# Nanobody variants against an aldo/keto reductase

The target is an aldo/keto reductase from Methanobacteriaceae, possibly one domain of the full protein.

Target sequence: MKKLGFGLMRLPLFDEGDYSSVNQDLVNQMVDLFMDNGFNYFDTGYVYLGGNSEKSFRKAVVERYSRDSYVIADKLPLFDFEDVGQMQVIFDKQLERCGVDYFDYYLLHNVSTMNSANFIKLIPLNLLGI

Starting nanobody, numbered sequentially along the chain: EVQLVESGGGTVQPGGSLRLSCEVSGTGFSIYDVGWDRQAPGKQRELVATILAGINIIYADSVKGRFAISRDKDKNTVYLEMNNLKPEDTAVYYCDVEGSRRGSRKLEDSWGQGTQVTVSS

Predicted complex (target, then binder):
Amino acid sequence: MKKLGFGLMRLPLFDEGDYSSVNQDLVNQMVDLFMDNGFNYFDTGYVYLGGNSEKSFRKAVVERYSRDSYVIADKLPLFDFEDVGQMQVIFDKQLERCGVDYFDYYLLHNVSTMNSANFIKLIPLNLLGI
Amino acid sequence: EVQLVESGGGTVQPGGSLRLSCEVSGTGFSIYDVGWDRQAPGKQRELVATILAGINIIYADSVKGRFAISRDKDKNTVYLEMNNLKPEDTAVYYCDVEGSRRGSRKLEDSWGQGTQVTVSS
Repeated sequence: MKKLGFGLMRLPLFDEGDYSSVNQDLVNQMVDLFMDNGFNYFDTGYVYLGGNSEKSFRKAVVERYSRDSYVIADKLPLFDFEDVGQMQVIFDKQLERCGVDYFDYYLLHNVSTMNSANFIKLIPLNLLGI
Repeated sequence: EVQLVESGGGTVQPGGSLRLSCEVSGTGFSIYDVGWDRQAPGKQRELVATILAGINIIYADSVKGRFAISRDKDKNTVYLEMNNLKPEDTAVYYCDVEGSRRGSRKLEDSWGQGTQVTVSS
């Protein structure tokens, strides 16, 4: 794995006050430059750009490059649920937004506010990106 | 079926305040994301405020410090408090929800008909 990643937390916007105004053509050019230089690691998040970061990743990478050419890391957002089944719904939404069947890595750093025993029982092992 | 009713729009002078309400009906529906969008005449629809995953609040820069989104889970209602209103806030405001029915992993969107906010001197 190359040591440089492409983080999608901050993307070019046509209107800096409007998170839906992602300049997708410029994002695509940035991704092409990144991939042309031999890098392949991407990082996104549920709340990034109000959900448009994950959607932009789909358009720039998933729709344009083969699945085996890139590595995608996503993360469980900070959330206000006690039902661990709702985390599964969030995860399914992230797969749909990103347009992938799986993430290579999935970060769980916000899980410390929950009963971790129940959390571990309800998250399939493939969600952990092993 | 999930149904939304927006209310609280109206005409105010610059510097005025309004409180928009969005009542979400359709029992057995778990709401994950809620928010408000707006569309001014001749402009594209834009995000105003949203609550993602029940807790993550995001505002458009143009409304930060003036607008506050909240929800009342007991009443299944989403609010947008709008203060220090400006002529550029004139738009139709839409409540937007995304969630799933009890026992389903399929996400469903629903949005209302919109409520007009007009800010004029």

Every structure and outcome below is computed, not measured, and real binding may differ.

## I55D + L107W

Problem: What does I55D + L107W do to the binder's affinity for the target?

Solution: It is predicted to lower it, so the starting design stays the incumbent, the best design so far. In that design, I55 in CDR2 packs against the target's L78, F79 and D80, while L107 in CDR3 rests on V89 and K93. The model finds no settled pose for either replacement. One plausible reason is that D55 puts a negative charge where a greasy side chain sat, close to the target's own D80. The larger W107 may add to the trouble, but the pair cannot be separated.

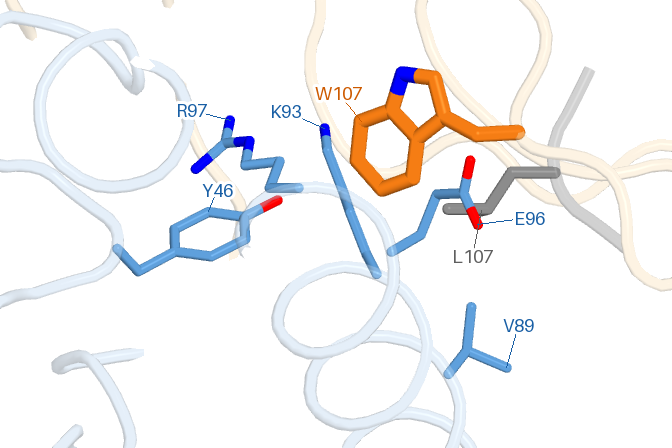
Close-up of L107W laid onto the earlier design's pose, with the old side chain gray, the new one orange and the target's Y46, V89, K93, E96 and R97 in blue. Only one of the repeated predictions is pictured each time, with dashes for its possible hydrogen bonds; the description keeps to bonds found in a majority of the models.

## G54S + N56F

Problem: Does G54S + N56F make the binder stick better to the target?

Solution: No, binding is predicted to get worse, and the incumbent stands. Both positions lie in CDR2. G54 only grazes the target's D80, but N56 packs on V47 and its side chain hydrogen-bonds to the backbone of L78. Neither replacement settles into a reliable pose. Phenylalanine's side chain cannot make that hydrogen bond, which probably matters, though G54S may share the blame.

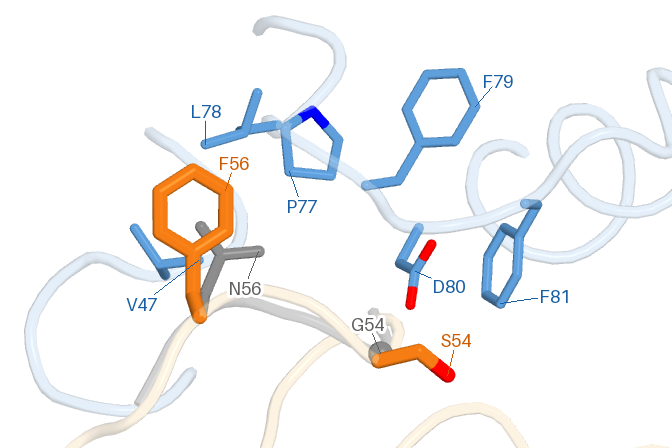
Close-up of N56F and G54S laid onto the earlier design's pose, with the target's V47, P77, L78, F79, D80 and F81.

## S30F + L52I

Problem: Is the S30F + L52I variant predicted to be the better binder here?

Solution: Yes, predicted better, and both replacements carry forward into a new incumbent. S30 in CDR1 has only a glancing contact with the target's Q86; F30 packs on F79, D80, E82 and Q86. In CDR2, I52 keeps L52's contacts with V47 and G50 and adds Y46. The binder also shifts: R102 gains a salt bridge with E82, while I55 loses L78 and F79, and A53 loses a backbone-to-backbone hydrogen bond with D80. The likeliest gain is the broad aromatic surface at position 30, but the two edits were not tested apart.

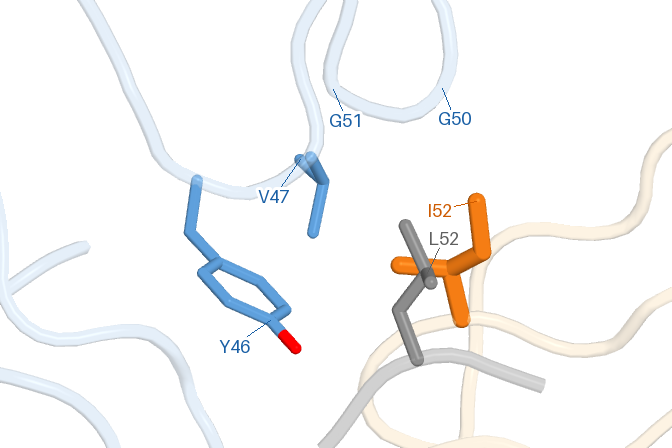
Close-up of L52I with the target's Y46, V47, G50 and G51.

## Y32W + N56T

Problem: What does Y32W + N56T do to the affinity of the new incumbent?

Solution: It is predicted to lower it, so neither replacement is kept. Y32 in CDR1 packs on the target's F79, Q86, V89 and I90. W32 keeps all four and adds F81, so the loss is not obvious from that side chain's own contacts. Elsewhere, T56 merely grazes V47, where N56 packed, and F30 gives up D80. The bulkier tryptophan may disturb its neighbor F30, but this remains a guess.

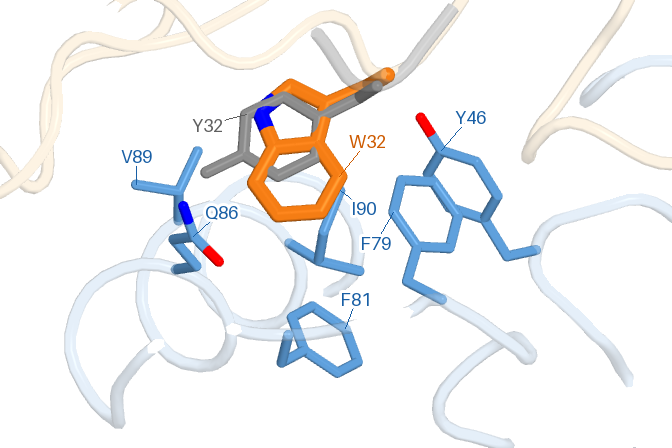
Close-up of Y32W with the target's Y46, F79, F81, Q86, V89 and I90.

## N56L + R102P

Problem: Suppose N56L and R102P go in together. Does the binder hold the target more tightly?

Solution: No, binding is predicted to stay roughly where it is, and the incumbent is retained. L56 has only marginal contact with the target's V47 and G50, whereas N56 packs on V47. In CDR3, P102 has no charge with which to keep R102's salt bridge to E82. Against these losses, the binder's K64 gains a side-chain hydrogen bond to the backbone of G17, which may offset part of the cost.

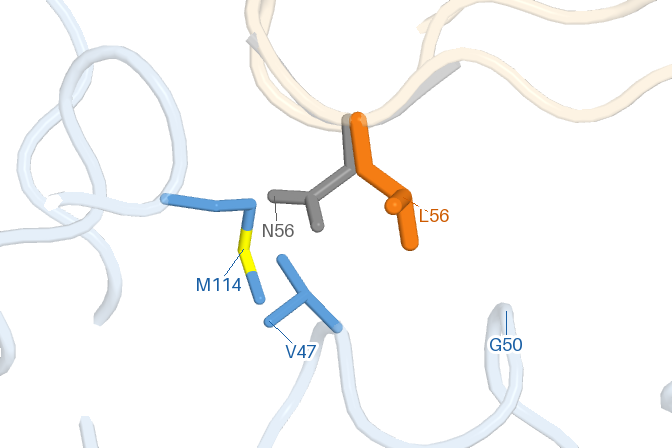
Close-up of N56L with the target's V47, G50 and M114.

## F30G + L107V

Problem: Is the F30G + L107V variant predicted to be the better binder?

Solution: No, predicted far worse, and the incumbent stays. F30 covers the target's F79, D80, E82 and Q86, and L107 packs on V89 and K93. With both replaced, neither position has a dependable pose. Glycine has no side chain to cover that patch, and valine is smaller than leucine, so lost packing is the natural inference. How much each contributes is unknown.

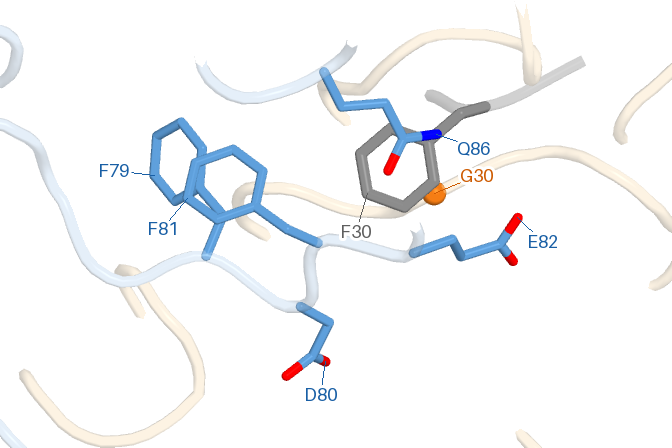
Close-up of F30G with the target's F79, D80, F81, E82 and Q86.

## I58N + G99Y

Problem: What does I58N + G99Y do to the binder's affinity for the target?

Solution: It is predicted to raise it by a large margin, and both replacements join the incumbent. The contacts hardly explain why. At the end of CDR2, N58 packs on the target's Y19 just as I58 did. In CDR3, neither G99 nor Y99 holds a steady contact with the target. The one recorded gain is D33 packing on F79. Any benefit may be indirect, and the credit cannot be divided.

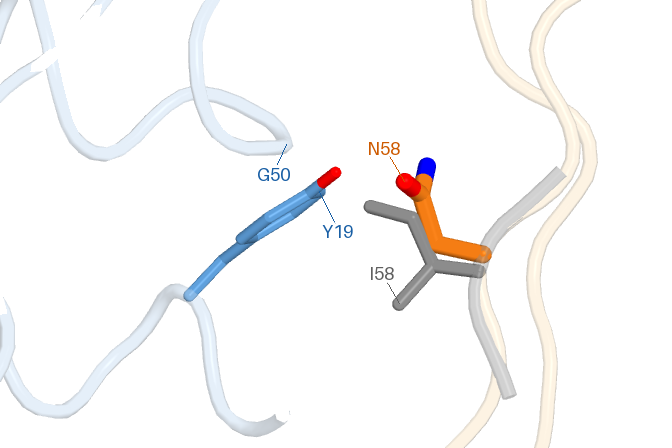
Close-up of I58N with the target's Y19 and G50.

## F30Y + N56S

Problem: Would F30Y + N56S help this improved binder grip the target?

Solution: No, it is predicted to bind worse, so F30 and N56 remain. F30 now packs on the target's F79, D80, F81, E82 and Q86. Y30 keeps only E82 and Q86, though it gains a hydrogen bond to D83. S56 still packs on V47, and D33 loses F79. The added hydroxyl seems to trade packing for one polar contact, apparently a poor exchange, with some doubt because S56 came along.

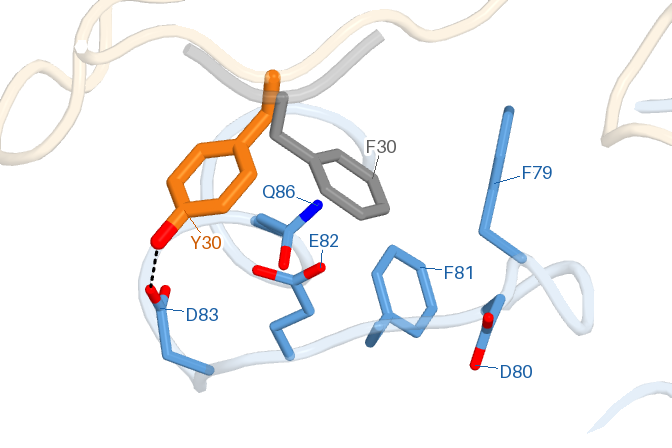
Close-up of F30Y with the target's F79, D80, F81, E82, D83 and Q86.

## Y32F + Y59A

Problem: Is the Y32F + Y59A variant predicted to be the better binder here?

Solution: No, predicted comparable, and the incumbent is kept. F32 retains Y32's contacts with the target's F79, Q86, V89 and I90 and adds F81. Y59 in CDR2 only grazes G17, and A59 only grazes D18. Around them, I57 gains Y19, while N56 loses V47, N58 loses Y19 and S100 loses V89. Keeping an aromatic ring at position 32 may be what holds the balance.

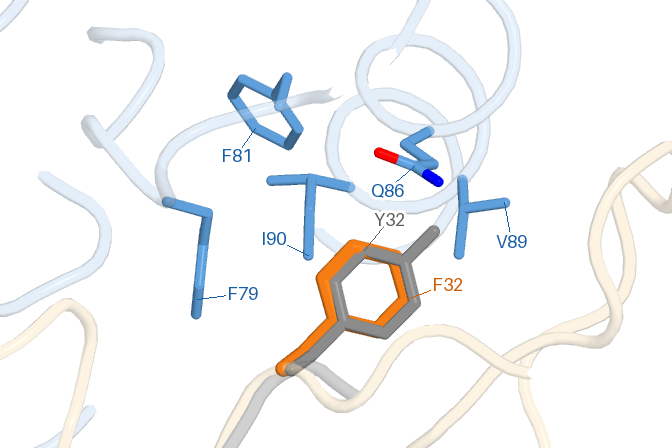
Close-up of Y32F with the target's F79, F81, Q86, V89 and I90.

## Y32T + G54N

Problem: What does Y32T + G54N do to the binder's affinity for the target?

Solution: It is predicted to lower it sharply; nothing is carried forward. T32 reaches only the target's F79 and I90, losing Q86 and V89. N54 holds no steady contact, but G54 had only a slight one with F79. D33 also loses its hydrogen bond to Y46 and its packing there, despite a new salt bridge between R102 and D83. The small, non-aromatic threonine probably leaves the patch undercovered.

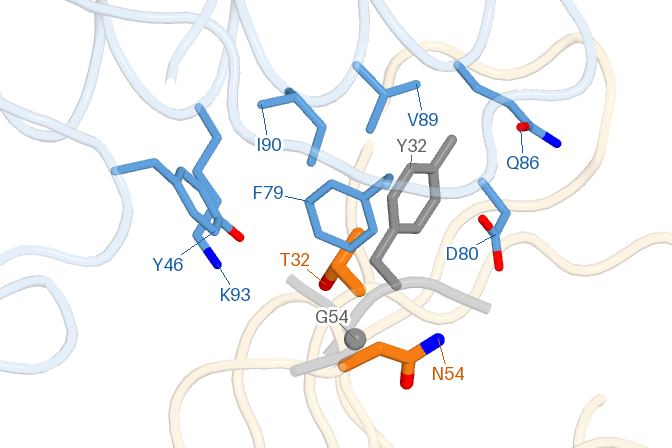
Close-up of Y32T and G54N with the target's Y46, F79, D80, Q86, V89, I90 and K93.

## Y32F + L107Y

Problem: Here Y32F returns with a different partner, L107Y. Does the binder stick better to the target?

Solution: No, binding is predicted to become much worse, and the incumbent holds. Y107 keeps L107's contacts with the target's V89 and K93, and adds I90 and a hydrogen bond to Y46. Yet both D33 and E98 lose their salt bridges with K93, and F32 loses Q86. Since Y32F was tolerated beside Y59A, suspicion falls on L107Y, whose larger polar side chain may upset the charged pairs around K93.

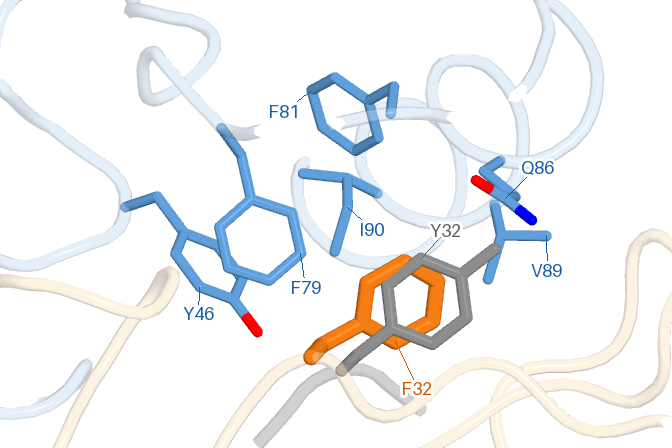
Close-up of Y32F with the target's Y46, F79, F81, Q86, V89 and I90.

## Y32K + R102H

Problem: Is the Y32K + R102H variant predicted to be the better binder?

Solution: No, predicted far worse, so the incumbent is unchanged. Y32 packs on the target's F79, Q86, V89 and I90, and R102 forms a salt bridge with E82. The model gives no trustworthy placement for either replacement. Lysine brings a positive charge and no ring to a largely hydrophobic patch, a likely mismatch, although R102H could contribute.

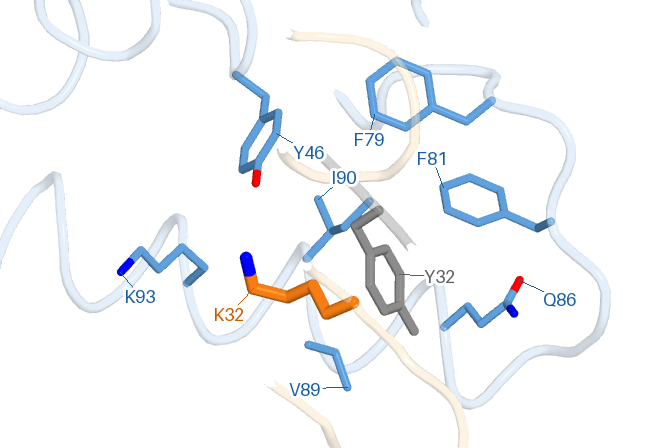
Close-up of Y32K with the target's Y46, F79, F81, Q86, V89, I90 and K93.

## F30L + D33G

Problem: What does F30L + D33G do to the binder's affinity for the target?

Solution: It is predicted to lower it greatly, and both original CDR1 residues stay. F30 packs across the target's F79 to E82 stretch and Q86. D33 hydrogen-bonds to Y46, packs on Y46 and F79, and forms a salt bridge with K93. Neither replacement has a clear pose. Glycine cannot supply D33's charge, a probable source of harm, while the share due to losing F30's ring is unresolved.

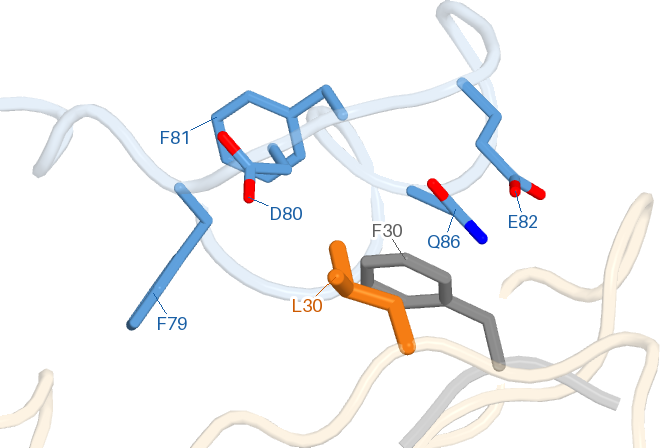
Close-up of F30L with the target's F79, D80, F81, E82 and Q86.

## Y59N + S100V

Problem: Can Y59N + S100V improve the binder's hold on the target?

Solution: No, it is predicted to weaken binding severely, and the incumbent remains. Y59 only brushes the target's G17, and N59 loses even that. In CDR3, S100 packs on V89, but V100 scarcely meets it. Y32 gains a side-chain hydrogen bond to the backbone of Q86. These modest changes do not account for so large a drop.

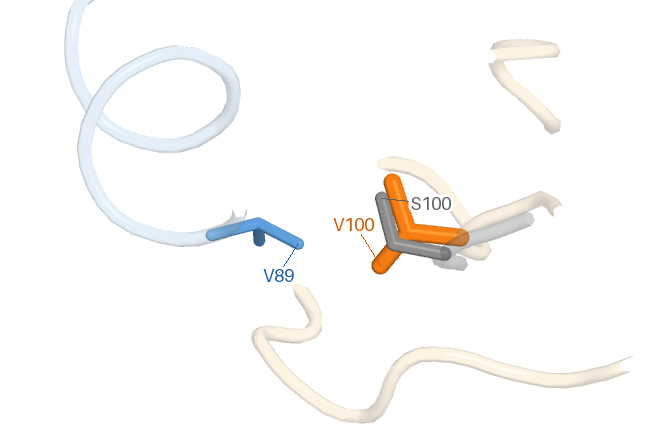
Close-up of S100V with the target's V89.

## F30Y + R102Q

Problem: Is the F30Y + R102Q variant predicted to be the better binder here?

Solution: No, predicted worse; F30 and R102 stay. Y30 packs only on the target's Q86, giving up F79, D80, F81 and E82. Q102, which is uncharged, cannot maintain the salt bridge with E82 and finds no steady contact. D33 loses F79 too. Lost packing and lost charge pairing both fit the result, without showing which matters more.

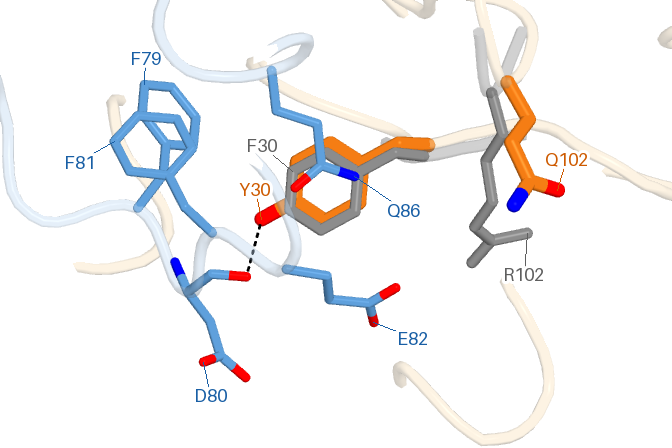
Close-up of F30Y and R102Q with the target's F79, D80, F81, E82 and Q86.

## V34A + E98D

Problem: What does V34A + E98D do to the binder's affinity for the target?

Solution: It is predicted to lower it, leaving the incumbent in place. V34 in CDR1 has no steady target contact before or after replacement. E98 in CDR3 forms a salt bridge with the target's K93, but D98 does not. Aspartate has the same charge on a shorter side chain, so reach is a reasonable explanation. D33 also loses its salt bridge with K93, while N58 gains a hydrogen bond to Y19.

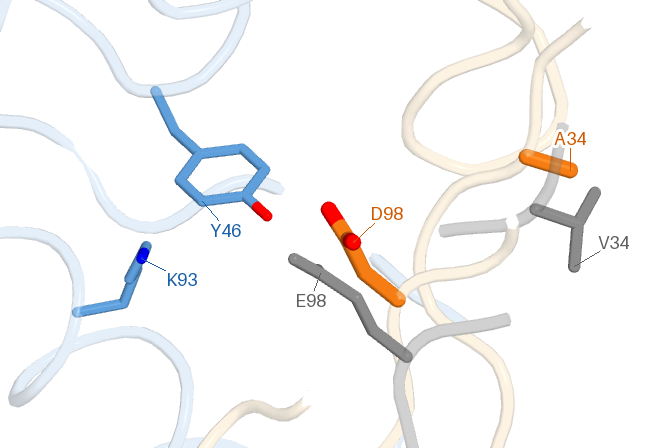
Close-up of E98D and V34A with the target's Y46 and K93.

## D33Y + A53D

Problem: Would D33Y + A53D make the binder stick better to the target?

Solution: No, binding is predicted to become far worse, and the incumbent survives. Y33 only skims the target's Y46 and F79, and the salt bridge with K93 is gone. In CDR2, A53 packs on F79, whereas D53 sits near D80 with the same negative charge. The pose shifts, and I52 trades Y46 and G50 for F79. Losing one favorable charge pair while adding a repulsive one is a sensible, though unproven, reason.

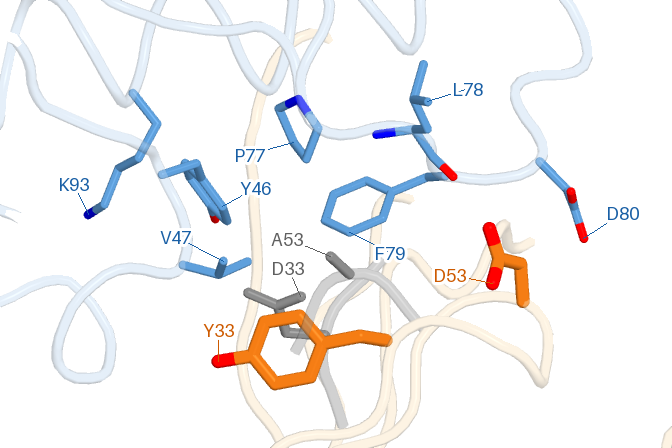
Close-up of D33Y and A53D with the target's Y46, V47, P77, L78, F79, D80 and K93.

## The overall best

The best design carries S30F + L52I + I58N + G99Y. It is predicted to bind far better than the start, with moderate confidence in its interface.

Final nanobody: EVQLVESGGGTVQPGGSLRLSCEVSGTGFFIYDVGWDRQAPGKQRELVATIIAGININYADSVKGRFAISRDKDKNTVYLEMNNLKPEDTAVYYCDVEYSRRGSRKLEDSWGQGTQVTVSS

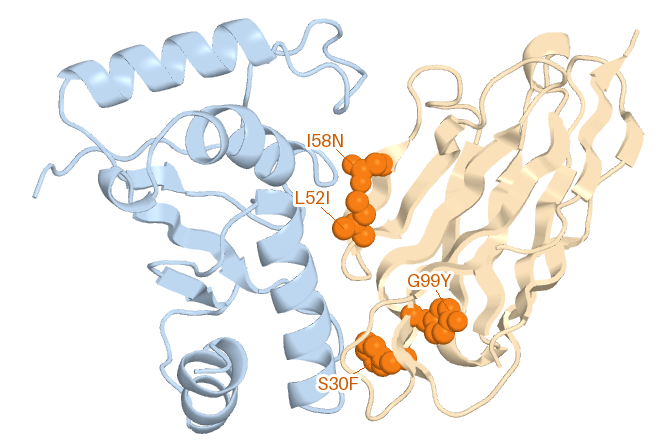
The whole final complex, with the target pale blue, the binder pale orange and the side chains that differ from the start shown as orange spheres.

## What this target wants from a binder

The predictions favor aromatic cover from CDR1. Phenylalanine at position 30 suits the target's F79 to E82 stretch and Q86; tyrosine, leucine and glycine all accompany losses. Position 32 favors a ring over F79, Q86, V89 and I90. Tyrosine is the safe choice, phenylalanine depends on its partner, and threonine or lysine is best avoided.

Negative charge belongs opposite the target's K93, from D33 and E98, but not beside D80, where D53 and probably D55 are poor fits. L107 is best left as leucine, since tryptophan, valine and tyrosine all appear in weaker variants. In CDR2, I52 and N58 are worth keeping, as is N56, although leucine there proves neutral in one pairing. R102's salt bridge with E82 looks useful but not clearly essential. Because replacements were made in pairs, most of these preferences remain provisional.